Recognition of a flavodoxin-like domain by a helical minibinder

A leucine projecting from a helix marked the binding site on the target, a flavodoxin-like domain-containing protein from Lachnospiraceae. Every structure and binding outcome described here came from prediction, with none measured experimentally.

Target sequence: MWKEILIMATLVIYFSQTGTTKAAAEKISELKKADLVEIKPKRPYEMSYGKTVLTSMKEILTKARPELAMEIPDVQKYARLLSGFPVWCGAAPNVVLTLLDALDLNGKHAAVFTTSGATKPAKLAVKLKKMYPEARWHKPLNANGMTEEEIRNWM

Starting minibinder, 93 residues: SRREEALEALREYLGPERAEILFELAFEYNAELRAAGIPREEREELVVEVLGEIMEEAAEDPEARRRRRKKRRLYRRVFEVLEEEADRREREQ

Predicted starting complex, target first:
Amino acid sequence: MWKEILIMATLVIYFSQTGTTKAAAEKISELKKADLVEIKPKRPYEMSYGKTVLTSMKEILTKARPELAMEIPDVQKYARLLSGFPVWCGAAPNVVLTLLDALDLNGKHAAVFTTSGATKPAKLAVKLKKMYPEARWHKPLNANGMTEEEIRNWM
Amino acid sequence: SRREEALEALREYLGPERAEILFELAFEYNAELRAAGIPREEREELVVEVLGEIMEEAAEDPEARRRRRKKRRLYRRVFEVLEEEADRREREQ
Repeated sequence: MWKEILIMATLVIYFSQTGTTKAAAEKISELKKADLVEIKPKRPYEMSYGKTVLTSMKEILTKARPELAMEIPDVQKYARLLSGFPVWCGAAPNVVLTLLDALDLNGKHAAVFTTSGATKPAKLAVKLKKMYPEARWHKPLNANGMTEEEIRNWM
Repeated sequence: SRREEALEALREYLGPERAEILFELAFEYNAELRAAGIPREEREELVVEVLGEIMEEAAEDPEARRRRRKKRRLYRRVFEVLEEEADRREREQ
């Protein structure tokens, strides 16, 4: 008898500046057998970290939604949405919020995985749950130094 | 107190909501720099630069910009408050 744990149709979306989040997203996608979509800002952030931070802070203060350079994926077929990004100044880059605003999150199992940043992802997850209460939010994953076992036990 | 004066100065330029947000962002930026091992003097320069850029762009009152020729002093004060808060949290951990 085949005892099958139903594999939720899973989408991994991610934004990566330096490649660290991309590497994490690829590993998670492989282990979760997920589809993978990169969040591409229309105007790339500057390569200088200081300028990236400045831009990110301005976006947060003005509640900006930077434009995307990719089509909005149709997420109806996915039951699970995993969103990855570097944490800048304790927050998700606003370009990630641009995509989340455009997705139908109603009823989906959602979680984030984070790179960089000194702030624990739990605080960020509380903020995201307030912004997108229509999703079923799960425990975040700190992807810095994560193991495959941590990924498998997550969601 | 110097903490209250620094925060009030940010509120004067940005309004209370944005000032609180900016303070939190600056705290987290400094925390990231601390975790990366960046020396205190360099962290001060980086944080002060970011505060200056944001405050200059966000200033709603040109007269306030002129009054703030002493802004570096204010931004250094803000940095000292961020350091005090970071140190306090570490002792509580």

That leucine, Leu61, lay in a nonpolar stretch of the target with Val53, Leu54, Met57 and Ile60, bordered by lysines and a loop bearing Cys89 and Gly90. The binder covered this surface with helices 2 and 3. All mutations were made in the binder, and each mutant was compared with the template, the best design up to that point.

1. The mutant carrying L22F and A31L in helix 2 underperformed in silico. Phe22 rested against target Leu61 as the leucine had, while Leu31 lost the alanine's faint contact with target Ala118, and binder Glu32 left target Gly117. The added bulk thus found no new partner.

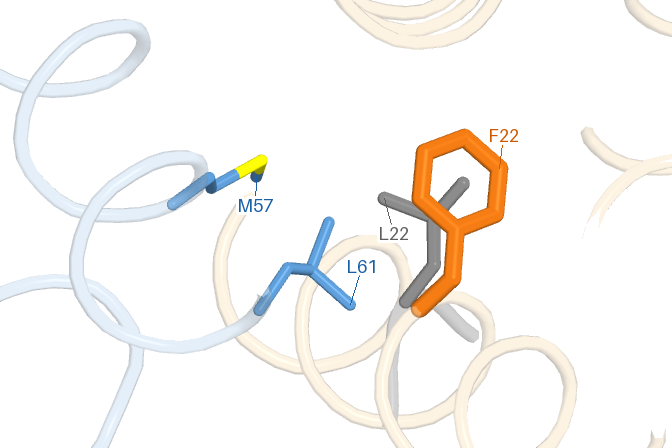
L22F beside target Met57 and Leu61, with the old side chain in gray, the new one in orange and target residues in blue. Only one of the repeated predictions is pictured each time, with dashes for its possible hydrogen bonds; the text follows the consensus of the predictions, so the two can differ.

2. With R18D, L22Y and E24F in helix 2, the modelled interface deteriorated sharply. The binder could not be placed reliably. In the template, Arg18 and Leu22 had flanked target Leu61, the arginine hydrogen-bonding to its backbone, and Glu24 had paired with target Lys127. Removing both polar links may have contributed.

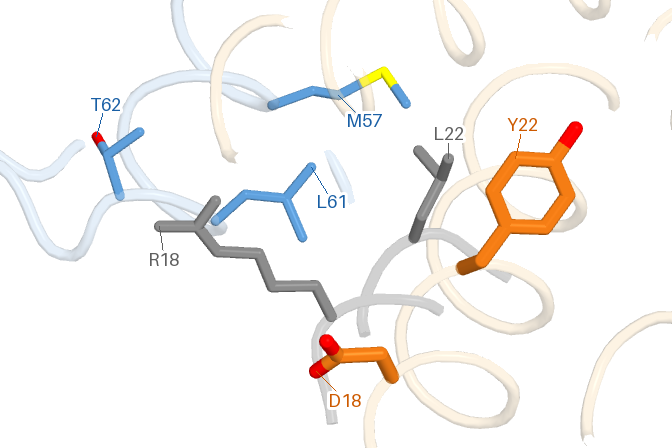
R18D and L22Y near target Met57, Leu61 and Thr62.

3. Combining E17W and Y29F in helix 2 gave a mutant that underperformed heavily in silico. Trp17 offered nothing in place of the salt bridge to target Lys63. Phe29, lacking the tyrosine hydroxyl, still met target Tyr49, Val53 and Met57 but no longer Cys89. Binder Glu28 also lost its hydrogen bond to target Thr119, and binder Ile54 its contact with target Leu61.

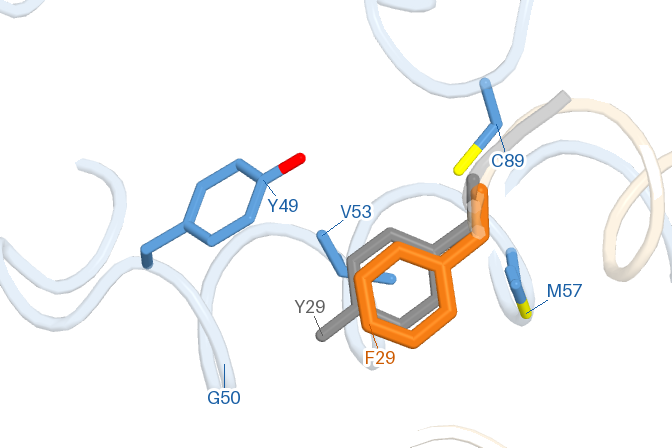
Y29F among target Tyr49, Gly50, Val53, Met57 and Cys89.

4. L25F in helix 2 was paired with E53V in helix 3, and the modelled interface deteriorated severely. No dependable arrangement of the complex emerged. Leu25 had fitted against target Met57 and Ile60, and Glu53 against target Leu54. A rigid ring may have been too large at position 25, though its effect was not isolated.

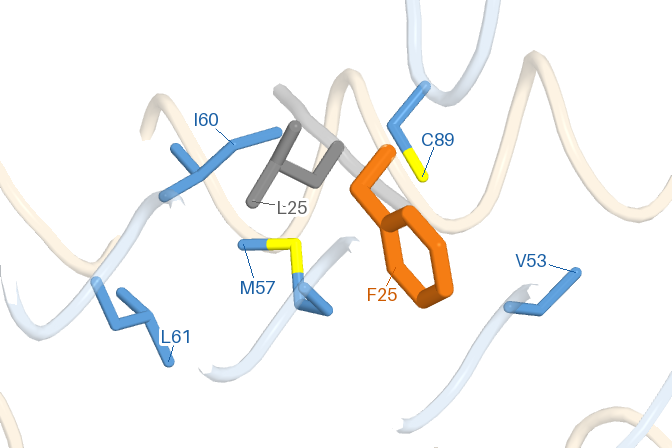
L25F with target Val53, Met57, Ile60, Leu61 and Cys89.

5. The helix 2 mutant L25K, E28K, E32L underperformed by a wide margin in silico. Its placement was uncertain. Lys25 brought a charge to a position that had faced nonpolar side chains, a probable cost. The other mutations removed glutamates that had hydrogen-bonded to target Thr119, Tyr49 and the Cys89 backbone.

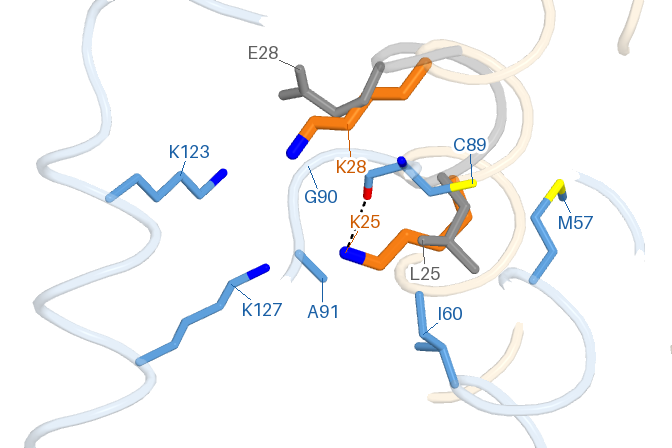
L25K and E28K near target Met57, Ile60, Cys89, Gly90, Lys123 and Lys127.

6. After R18K and I21V in helix 2, the modelled interface was about as good as before, and the template was retained. Both new side chains still lay against target Leu61. The arginine's hydrogen bond to that residue's backbone disappeared, as did the contact of binder Glu32 with target Gly117, suggesting that neither was essential.

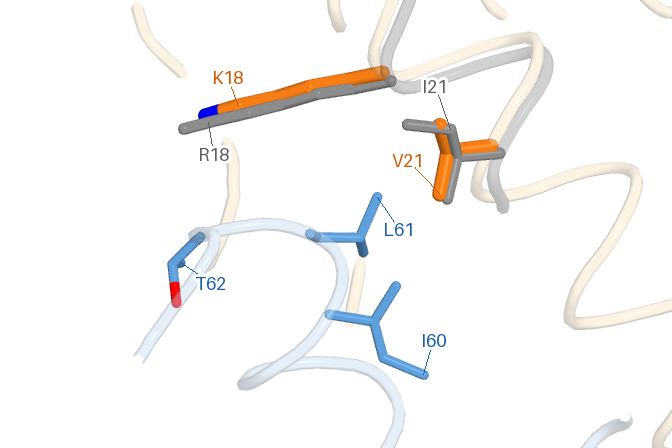
I21V and R18K beside target Ile60, Leu61 and Thr62.

7. I21M, A31M and E32I were introduced along helix 2, and the mutant greatly underperformed in silico. Its contacts could not be assigned. Ile21 had touched target Leu61 and Ala31 had grazed target Ala118, but the clearest chemical loss was at position 32, where isoleucine could not reproduce the glutamate's hydrogen bonds to target Tyr49 and Cys89.

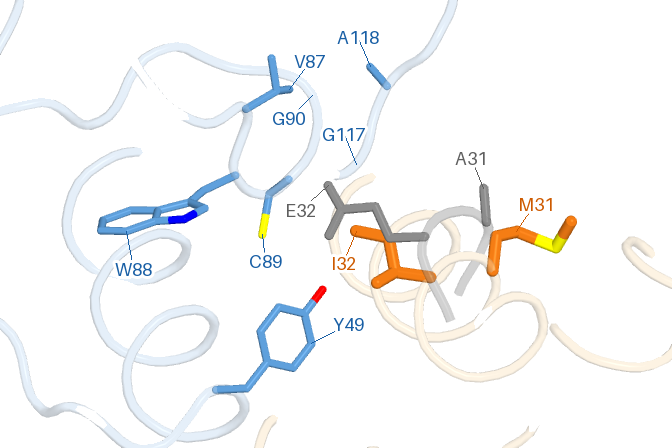
E32I and A31M near target Tyr49, Trp88, Cys89, Gly117 and Ala118.

8. With L22Y, A26P and A35L, the modelled interface deteriorated drastically, leaving no trustworthy binding geometry. Leu22 had contacted target Leu61, whereas the alanines had only brushed target Met57 and Ala118. Proline lacks a backbone amide hydrogen and may have distorted helix 2, which carried all three positions.

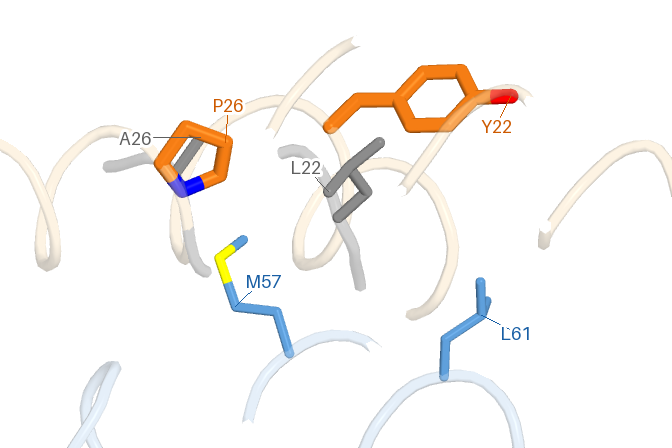
L22Y and A26P beside target Met57 and Leu61.

9. The adjacent helix 2 mutations E24I and L25M produced a design that strongly underperformed in silico. It adopted no well-defined position on the target. Isoleucine could not maintain the salt bridge to target Lys127, and flexible methionine replaced the leucine seated on target Met57 and Ile60. Either change could have mattered.

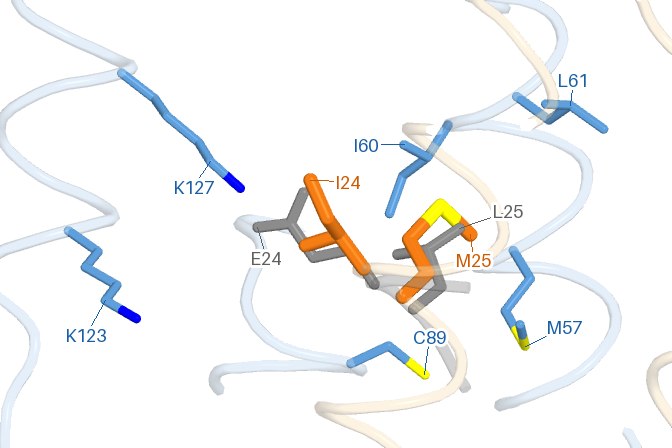
L25M and E24I with target Met57, Ile60, Leu61, Cys89, Lys123 and Lys127.

10. When R18K, L25I and E32G were combined in helix 2, the modelled interface deteriorated. Lys18 and Ile25 kept their predecessors' nonpolar contacts, but Gly32 gave up the hydrogen bonds to target Tyr49 and Cys89. Binder Tyr29 and Ile54 also parted from target Cys89 and Leu61, respectively. Since mutant 6 had tolerated R18K, the other mutations were likelier causes.

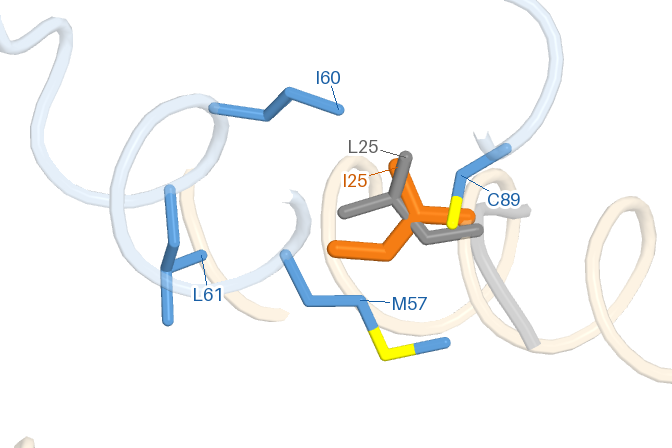
L25I beside target Met57, Ile60, Leu61 and Cys89.

11. A mutant with E17R and E28Q in helix 2 and E57T in helix 3 underperformed in silico. Arg17 and Thr57 forfeited the salt bridges to target Lys63 and Lys58. Gln28 stayed against target Cys89 and Gly90 but lost the hydrogen bond to Thr119. The lysine-rich border of the site appeared to prefer acidic partners.

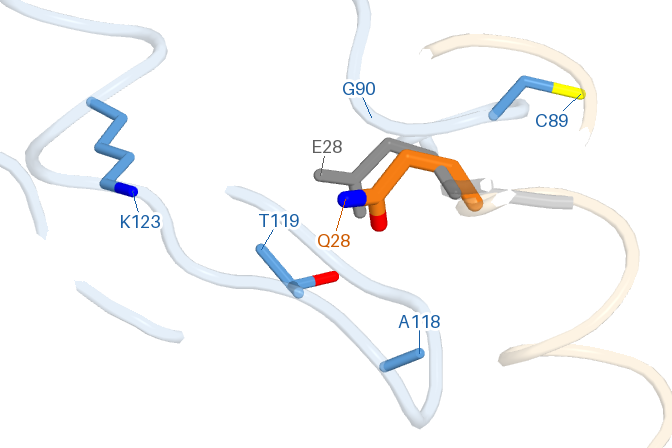
E28Q among target Cys89, Gly90, Ala118, Thr119 and Lys123.

12. E32A and A35W in helix 2 accompanied I54L in helix 3, and the modelled interface deteriorated. Trp35 reached target Ala118, the new leucine traded target Leu54 for Lys58, and binder Glu53 formed a salt bridge to that lysine. These gains apparently did not offset the loss of the Glu32 hydrogen bonds and of contacts from binder Leu22 and Tyr29 to target Leu61 and Cys89.

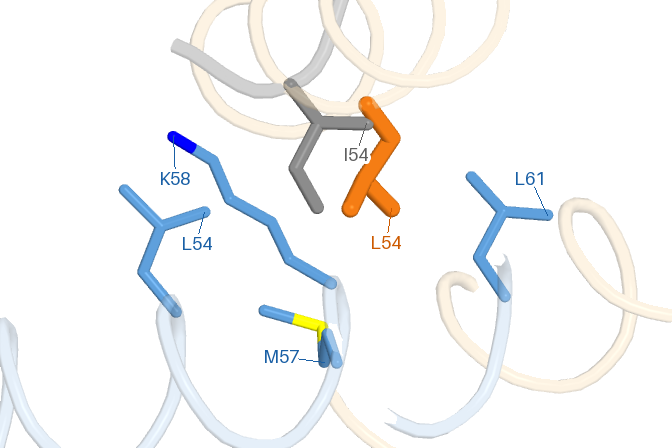
I54L beside target Leu54, Met57, Lys58 and Leu61.

13. The mutant with R18M, A58L and R72L, in helices 2, 3 and 5, outperformed the starting design in silico and became the template. Met18 lay against target Leu61 without the former hydrogen bond. Leu58 reached target Leu61 and Thr62, where alanine had made no lasting contact, and binder Leu25 now met Leu61 too. Position 72 remained unengaged. Fuller enclosure of the target leucine plausibly explained the gain, although no mutation was tested alone.

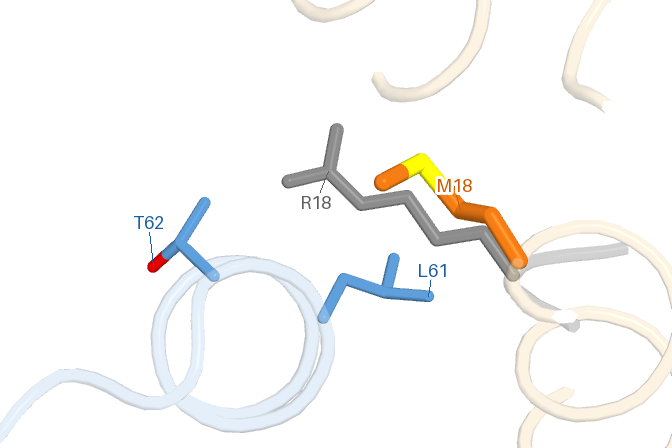
R18M beside target Leu61 and Thr62.

14. With I21T in helix 2 and R89E in helix 5, the modelled interface improved, and both mutations were carried forward. The contacts did not explain why: Thr21 touched target Leu61 as isoleucine had, and position 89 had no persistent partner before or after. Arg89 had been near target Lys123 in the starting design, so a more compatible charge was one possibility.

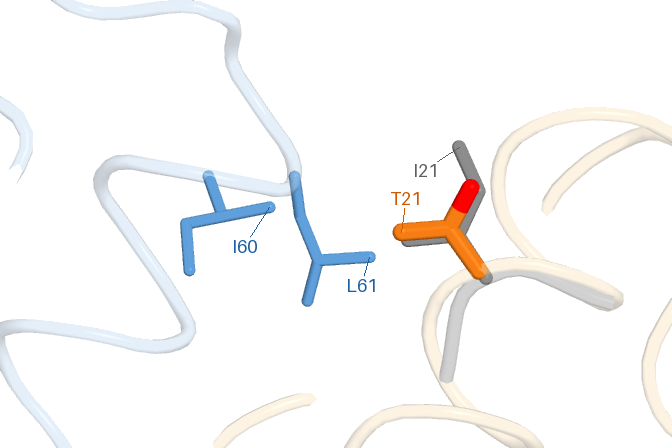
I21T beside target Ile60 and Leu61.

15. Y29R in helix 2 and I54V in helix 3 yielded a mutant that underperformed the new template in silico. Arg29 preserved contacts with target Val53, Met57 and Cys89 and added a hydrogen bond to Tyr49. The shorter Val54, however, only skimmed target Leu54, Met57 and Leu61 and lost Lys58. Looser packing may have outweighed the new bond.

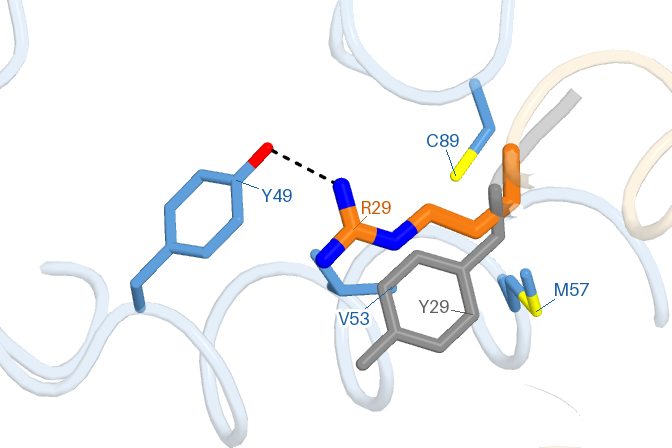
Y29R among target Tyr49, Val53, Met57 and Cys89.

16. On introduction of L25M and E28P into helix 2, the modelled interface deteriorated. Both positions kept their packing partners, but Pro28 lacked the salt bridge that Glu28 made to target Lys123 in this template. Binder Tyr29 and Glu32 also lost their links to target Cys89, perhaps because proline disturbed the helix.

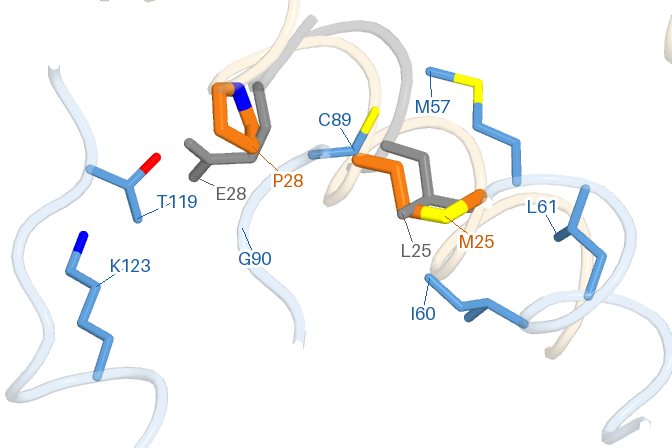
L25M and E28P near target Met57, Ile60, Leu61, Cys89, Gly90 and Lys123.

17. The mutant bearing L25I in helix 2 and L58R in helix 3 underperformed severely in silico. Ile25 still met target Met57, Ile60 and Leu61, whereas Arg58 left Leu61 and scarcely reached Thr62. Binder Tyr29 and Ile54 lost target Cys89 and Lys58, respectively. Replacing nonpolar cover with a charge near target lysines was a likely cost, although L25I, also present in mutant 10, may have contributed.

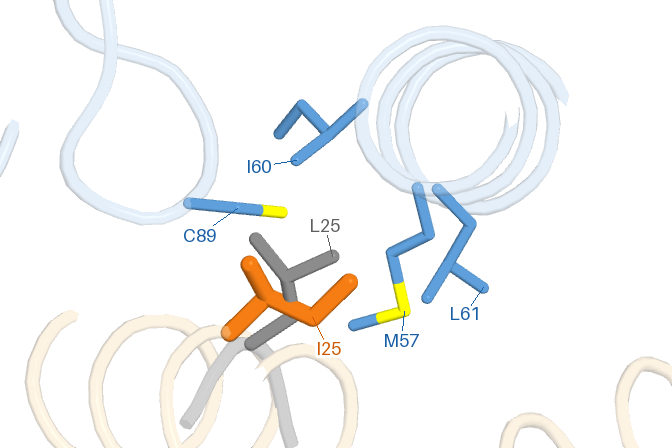
L25I with target Met57, Ile60, Leu61 and Cys89.

Mutant 14 was the best design overall. It carried R18M, I21T, A58L, R72L and R89E, outperformed the starting design in silico and had a confidently predicted interface.

Final sequence: SRREEALEALREYLGPEMAETLFELAFEYNAELRAAGIPREEREELVVEVLGEIMEELAEDPEARRRRRKKLRLYRRVFEVLEEEADREEREQ

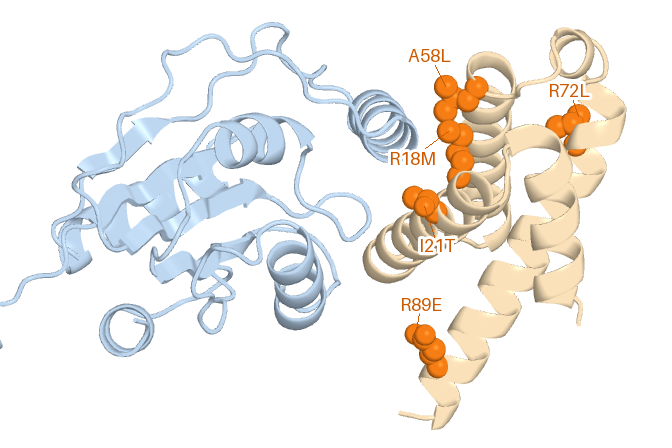
The final complex, with the target in pale blue, the binder in pale orange and side chains that differ from the start as orange spheres.

The predictions favored a binder that enclosed target Leu61 and its neighbors with mostly nonpolar side chains. Binder Met18, Leu22, Leu25, Ile54 and Leu58 supplied this cover, with the smaller Thr21 accommodated alongside, while Tyr29 spanned target Val53, Met57 and Cys89. Around this core they favored glutamates: binder Glu17, Glu28 and Glu57 opposite target Lys63, Lys123 and Lys58, and binder Glu32 hydrogen-bonded to target Tyr49 and the Cys89 backbone. They disfavored mutants that replaced binder Leu25 or Glu32, put an aromatic ring at position 22, shortened Ile54, placed a charge at position 58, removed the bordering acids or introduced proline into helix 2, although each such change was examined only in combination with others.